# Fitting a minibinder to a Deinococcus response regulator

How does a small helical protein grip a surface where greasy side chains lie among charged and polar ones? Covering hydrocarbon releases water, but a polar group stripped of water needs a new partner. Our site, formed by helices and loops, belongs to a Deinococcus response regulator with a CheY-like receiver domain and a winged-helix DNA-binding domain.

The target sequence, possibly a single domain: MPPLGRVLVVDDEPQLLELLCLTLQINGYAVDAAPDGPRALALARTHTFDVAILDVVMSPWSGFDTAERLRELPQSPRILFLTGLHDQASTERGLELGEAYLTKPFRPAELLARLRAITAPSPDRSGRA

The starting binder: SIEELKEMVKKELEEFAPYSEDVAENFEQMLKAESEGKLSEKEIRKFLQAILNKLKSIKAAAQ

A model of the two together, with the target as the first chain:
Amino acid sequence: MPPLGRVLVVDDEPQLLELLCLTLQINGYAVDAAPDGPRALALARTHTFDVAILDVVMSPWSGFDTAERLRELPQSPRILFLTGLHDQASTERGLELGEAYLTKPFRPAELLARLRAITAPSPDRSGRA
Amino acid sequence: SIEELKEMVKKELEEFAPYSEDVAENFEQMLKAESEGKLSEKEIRKFLQAILNKLKSIKAAAQ
């Protein structure tokens, strides 16, 4: 079966990265992981991702810096932020750059629902354009 | 064993219930996929170990 979409997950917490990748994979997504922005960008230059899930607090590049660079790619992914940073200014910044802003701790079902909304084609009854 | 790993996960989730609620849902997702025949034994073991590792990190952060 082809995957529902191809997702890049970027977070510097290895335990969360591994768990997120496994969760997304069992839900039908092809997944690659990166521990930081530069490695995420390197992967996105060689693979087309439908969505990038980005933590914000990372180094050397923040999730916002990483999103800005990813958006410059010819086949840029849609951006979903998943972060412990929940103040209003950060949330507003994230929604300027991406499709959604989820805070940690998060429910996997909520993440999956947002991801489905982002990666779903816009189906009508015809299903073909 | 897989059953021993599952029991370890259940114990840890119960012990940290308010702080581990998001991880509990990951466990439920894994159990559902297992029941649907979507996971090999190796994949189940890897998933359970990833859950235990995340719970350990939550526990360490609470100290």

All structures and binding outcomes here are computed, not measured. Each mutant is built on the working design, the best so far, and compared with it.

## D22→A + Q29→M + K54→Y

Is D22→A + Q29→M + K54→Y likely to strengthen binding? Yes, likely. On binder helix 2, A22 settles against target P105 and R107, while M29 trades a hydrogen bond to target N27 for contact with I26, P108 and L112. On helix 3, Y54 gives up a salt bridge to target E13 and reaches L16. Added nonpolar burial may explain the gain, though no substitution can claim it alone. All three enter the working design.

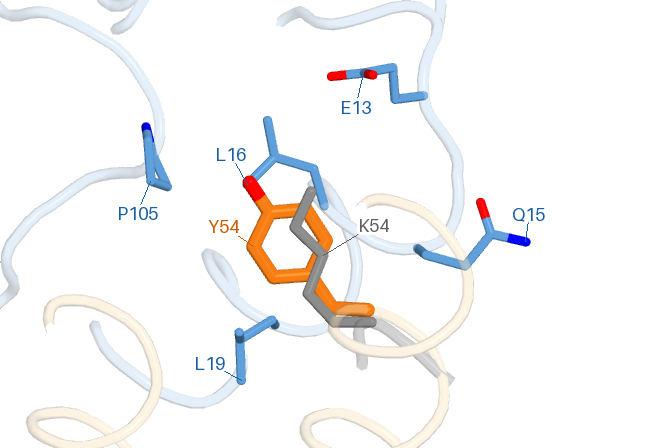
K54→Y, old side chain gray and new orange, with target E13, Q15, L16 and L19 in blue. Throughout, dashed lines are the polar contacts of just the one model drawn; the text follows the consensus of the predictions, so the two can differ.

## N53→Q + Y54→V + S57→A

Does N53→Q + Y54→V + S57→A tend to improve or spoil binding? It is predicted to spoil it badly. Q53 gains contact with target Q15 as A57 nearly loses it, and the short V54 no longer reaches target L16, a plausible cost.

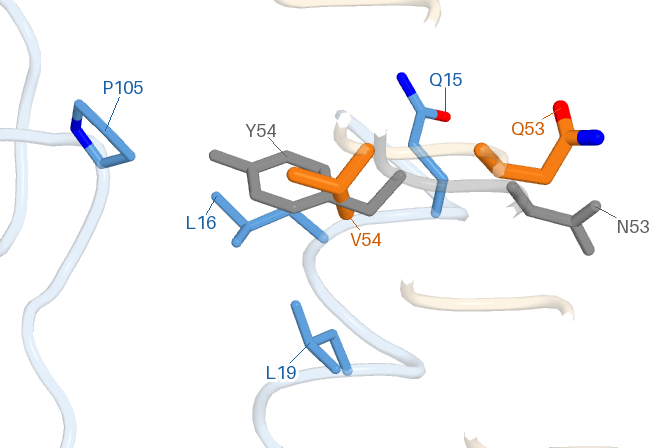
Y54→V + N53→Q beside target Q15, L16 and L19.

## E21→L + M29→L

E21→L + M29→L: good idea or bad? Bad; predicted binding drops. L21 cannot keep the salt bridge to target R107. Branched L29 only grazes the target patch where flexible methionine rests on I26, P108 and L112, suggesting that greasiness alone is insufficient.

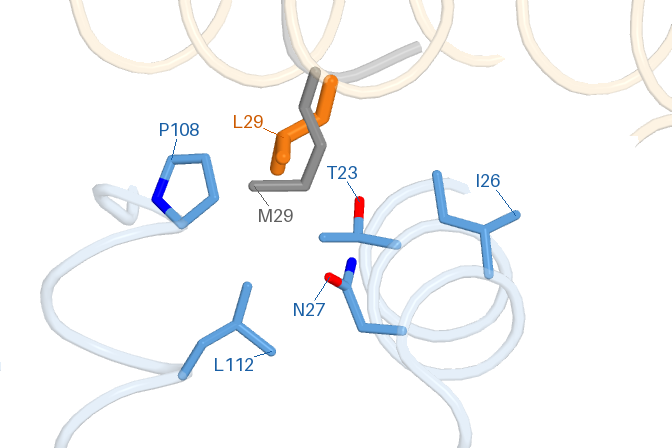
M29→L beside target I26, P108 and L112.

## L39→Y + Y54→L

Is L39→Y + Y54→L likely to tighten binding? No, it probably weakens it greatly. In the binder's loop, Y39 adds a hydrogen bond to the backbone of target I26. L54, however, loses target L19, which may matter more.

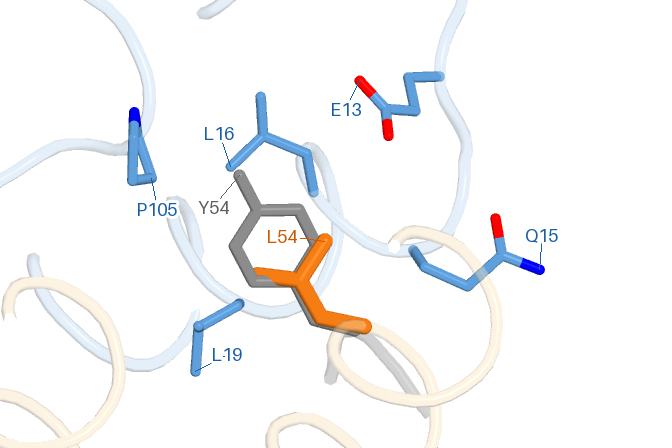
Y54→L beside target Q15, L16 and L19.

## N26→L + M29→A

Can anyone tell me whether N26→L + M29→A improves or spoils binding? Expect it to spoil it severely. L26 keeps its packing but forfeits the hydrogen bond to target T23, while A29 is apparently too short to cover methionine's patch.

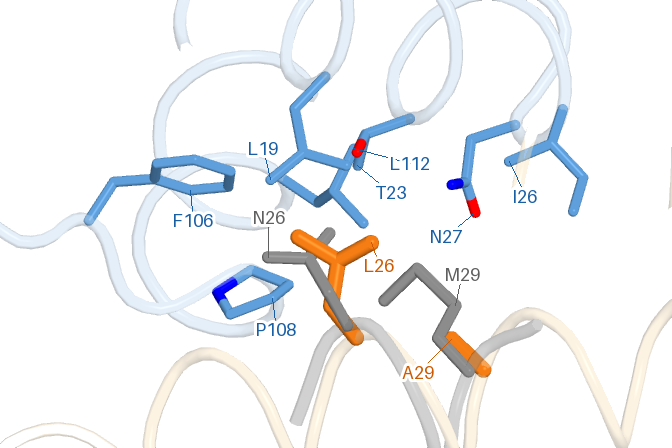
N26→L + M29→A beside target L19, T23, P108 and L112.

## E25→I + F47→Y

Is E25→I + F47→Y a good idea? No, modelled binding falls. Y47 retains phenylalanine's contacts with target L19, L22, T23 and I26 and adds a hydrogen bond to T23. I25 loses target R107, salt bridge included. Either that loss or the price of burying a hydroxyl could be responsible.

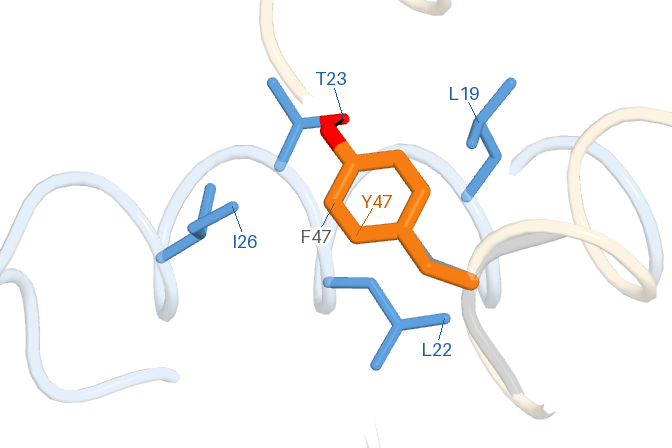
F47→Y beside target L19, L22, T23 and I26.

## L39→F + A50→I

Should L39→F + A50→I strengthen binding? No, it probably weakens it. F39 touches target I26, as leucine does. I50 reaches target L22, but binder K46 loses that residue and binder F47 loses target L19, as though the added bulk displaces its neighbours.

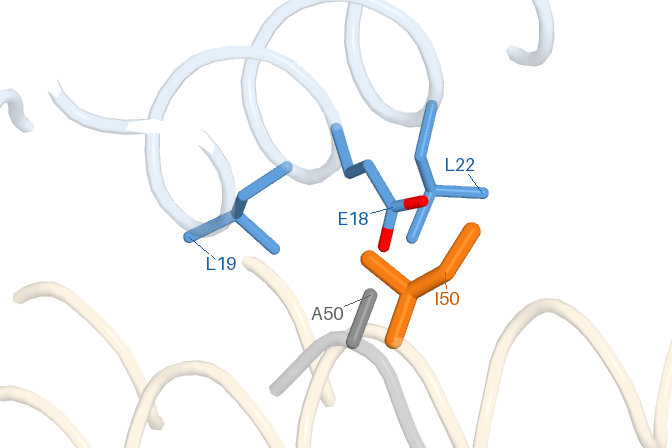
A50→I beside target E18, L19 and L22.

## E25→R + K46→H + I51→V

Does E25→R + K46→H + I51→V help or spoil binding? It tends to spoil it, by prediction. H46 gains a hydrogen bond to target E18, and position 51 stays marginal. R25 replaces the salt bridge to target R107 with a like charge, which may repel it.

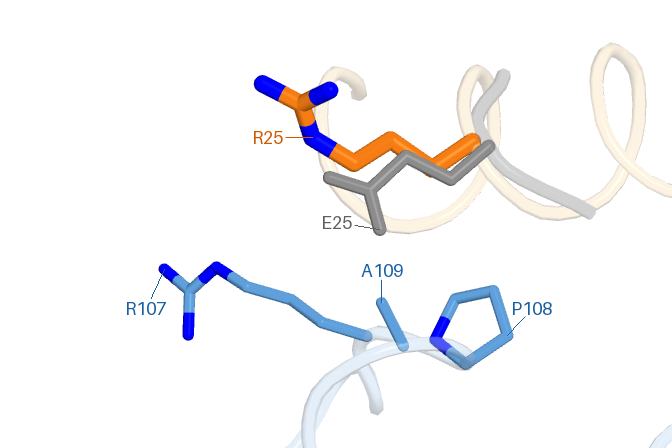
E25→R beside target R107, P108 and A109.

## A22→L

Now, A22→L: good idea or bad? Bad; computed affinity drops. The side chain's contacts shift from target P105 and R107 to F106 and P108, both of which binder N26 loses. Leucine seems to compete for its neighbour's space.

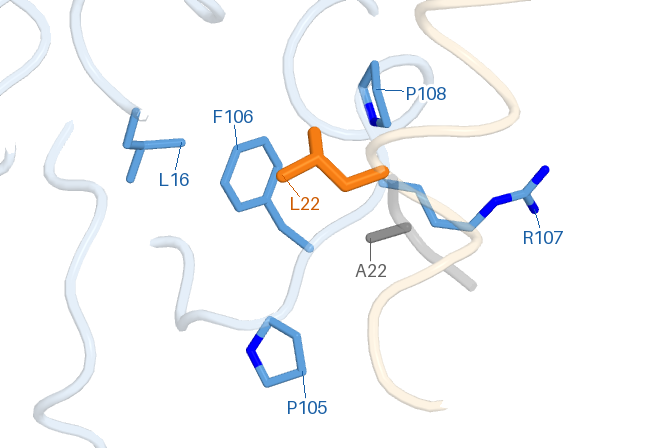
A22→L beside target P105, F106, R107 and P108.

## E21→G

Is E21→G likely to strengthen binding? No, it is probably neutral. Glycine gives up both packing and a salt bridge with target R107. Perhaps that ion pair barely repays the water it displaces. The working design keeps E21.

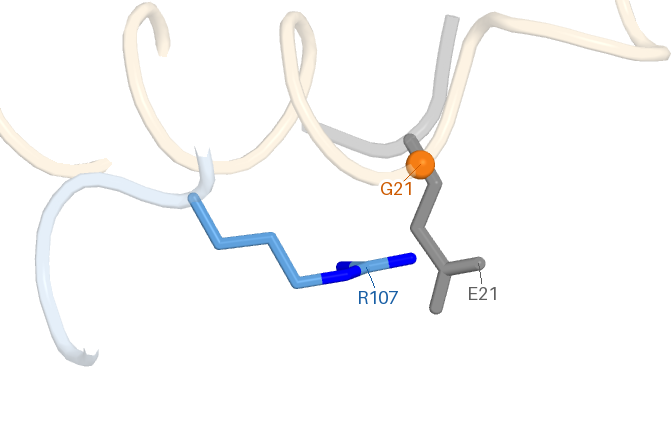
E21→G beside target R107.

## K38→R + S57→V

Would you say K38→R + S57→V improves or spoils binding? It is predicted to improve it. Where the loop's lysine has no lasting contact, R38 hydrogen-bonds to the backbone of target I26. V57 keeps target Q15 and adds E13. Either or both may help secure the site's edges, and both join the working design.

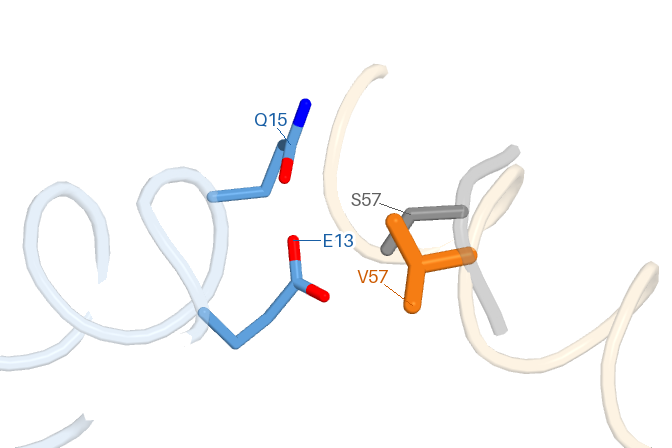
S57→V beside target E13 and Q15.

## K46→Q + A50→I + Y54→F

K46→Q + A50→I + Y54→F: a good move? No, predicted binding drops sharply. Q46 releases target L22 as I50 reaches it, and binder F47 loses target T23. F54 still covers target L16 and L19 but exchanges P105 for Q15. Crowding at 50, the lost lysine contact and the missing hydroxyl are all suspects.

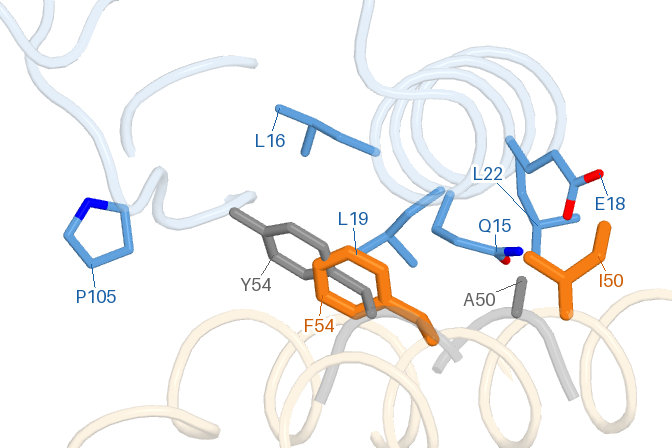
Y54→F + A50→I beside target Q15, L16, L19 and L22.

## M30→K + V57→I

Is M30→K + V57→I likely to tighten binding? No, it probably weakens it greatly. Methionine only brushes target I26, whereas K30 lies against it and hydrogen-bonds to target T23. I57 loses target E13. Partly burying lysine's charge may cost more than the new bond returns.

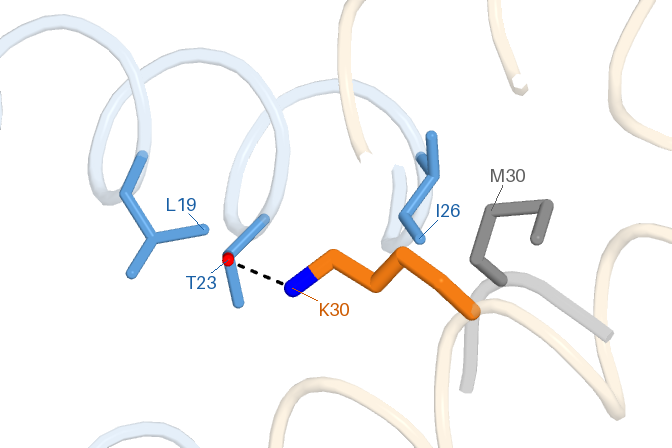
M30→K beside target L19, T23 and I26.

## N26→I

Does N26→I tend to improve or spoil binding? It is expected to improve it. The binder's new isoleucine keeps target L19, exchanges F106 for P108, and presses against T23 instead of hydrogen-bonding to it. A nonpolar side chain seems to suit this spot; the earlier leucine came with M29→A, so it cannot be judged separately. The working design takes N26→I.

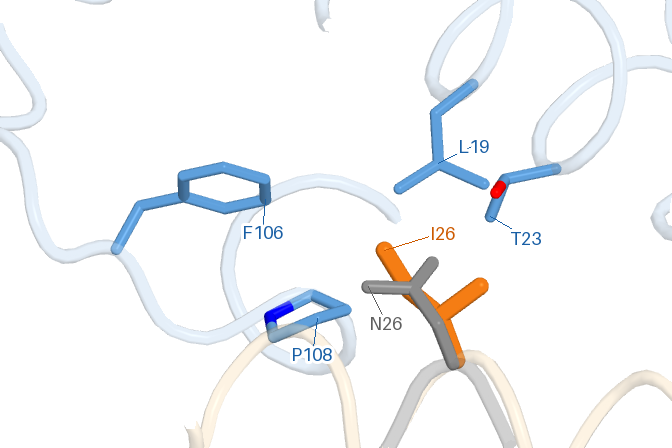
N26→I beside target L19, T23, F106 and P108.

## E25→R + F47→Y + A50→L

E25→R + F47→Y + A50→L: good idea or bad? Bad; modelled binding falls steeply. R25 keeps target P108, Y47 adds hydrogen bonding to target T23, and L50 reaches target L22. Yet binder Y54 and V57 both lose target Q15, hinting that the extra bulk unseats helix 3.

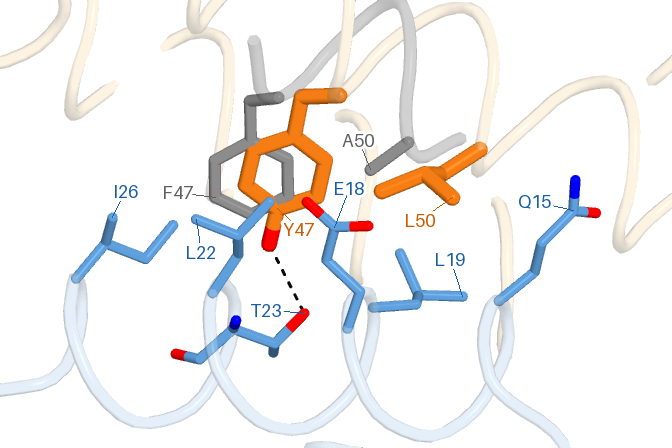
F47→Y + A50→L beside target E18, L19, L22 and T23.

## A33→Y + F47→I + N53→S

Should A33→Y + F47→I + N53→S strengthen binding? No, it probably weakens it. Y33 adds a hydrogen bond to target N27, and position 53 remains peripheral. But I47 loses target L19 and T23, and binder R38 loses its hydrogen bond, which together may outweigh the gain.

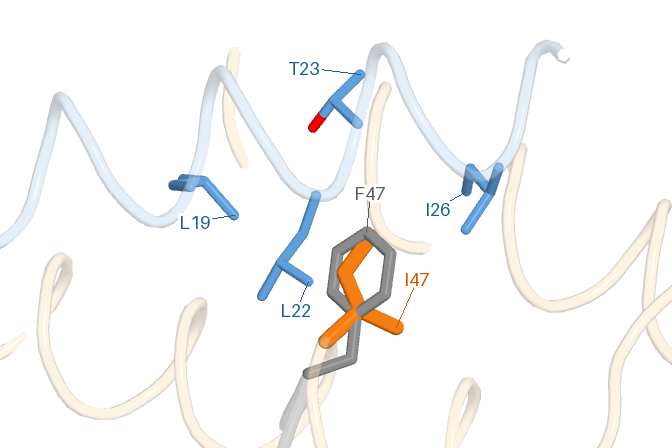
F47→I beside target L19, L22, T23 and I26.

## I26→P + M29→F + V57→A

Will I26→P + M29→F + V57→A improve or spoil binding? It is predicted to spoil it badly. F29 spreads onto target T23, I26 and N27, while P26 exchanges target T23 for F106 and A57 loses target E13. Proline lacks a backbone amide hydrogen and may also distort helix 2.

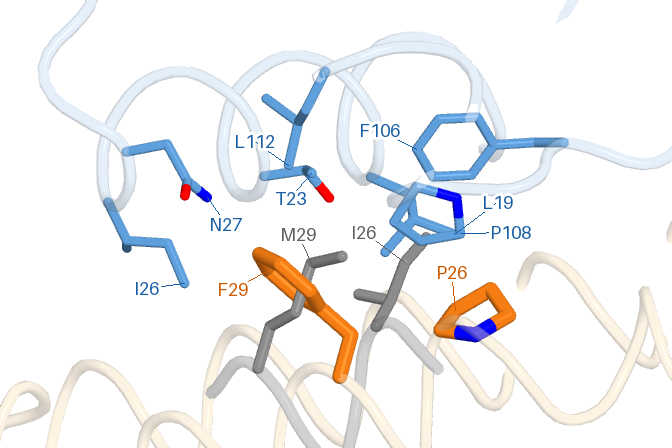
M29→F + I26→P beside target L19, T23, N27 and P108.

## A22→Y + E25→A

How about A22→Y + E25→A, good or bad? Bad; computed binding drops. Y22 extends across target P105 to P108 and hydrogen-bonds to R107, but A25 nearly leaves target P108 and binder F47 loses target T23. Local gains may come at the expense of the wider fit.

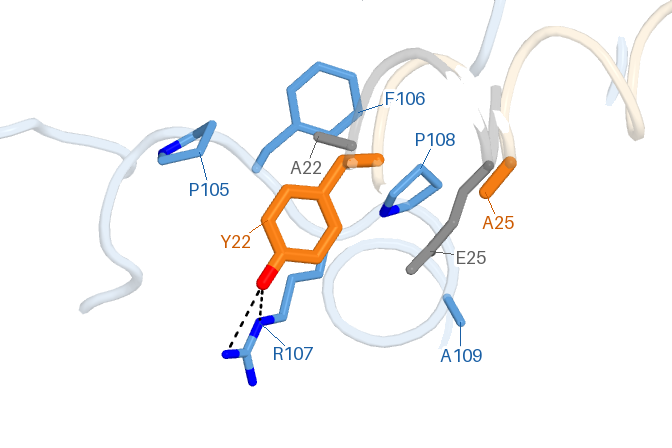
A22→Y + E25→A beside target P105, F106, R107 and P108.

## S20→A

Is S20→A likely to strengthen binding? No, it probably weakens it. Neither residue makes lasting contact with the target from this spot on helix 2, so the contacts leave the result unexplained.

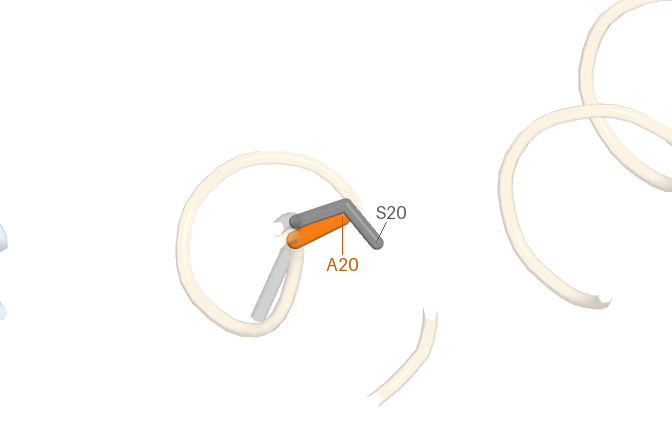
S20→A, with no target residue near enough to draw.

## D22→A + N26→I + Q29→M + K38→R + K54→Y + S57→V

These substitutions make up the best design overall, predicted to bind far better than the start, with a confidently modelled interface.

Its sequence: SIEELKEMVKKELEEFAPYSEAVAEIFEMMLKAESEGRLSEKEIRKFLQAILNYLKVIKAAAQ

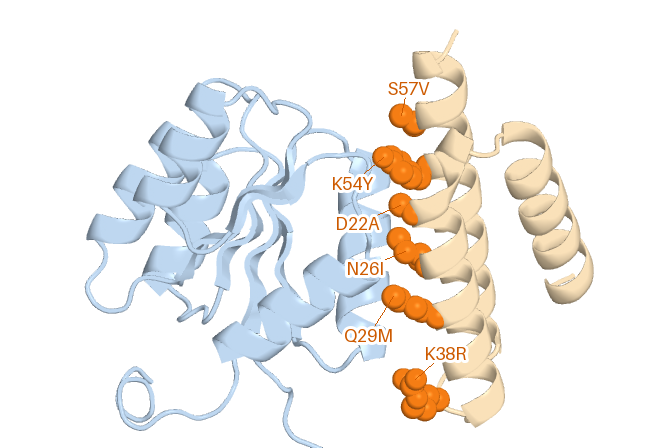
The final complex, target pale blue and binder pale orange, with side chains that differ from the start as orange spheres.

So what does this target want? The predictions favor a closely fitted nonpolar centre. Binder F47 spans target L19, L22, T23 and I26. Isoleucine at binder position 26 links target L19 and T23 to P108, and flexible M29 reaches target P108 and L112. Binder Y54 covers target Q15, L16 and L19; every mutant replacing it fares far worse, although each carries other substitutions.

At the edges, the predictions favor binder R38, donating a hydrogen bond to the target backbone, together with compact V57 against target E13 and Q15. Binder E21's salt bridge appears dispensable. Of the retained substitutions, only N26→I shows its predicted benefit in isolation.

They also favor keeping binder positions 22 and 50 small and retaining S20. On the less certain evidence of combined substitutions, they argue against proline at binder position 26, lysine at 30, and replacing E25 or F47. Extra bulk or a new hydrogen bond seems a poor bargain when it disturbs the packing around it.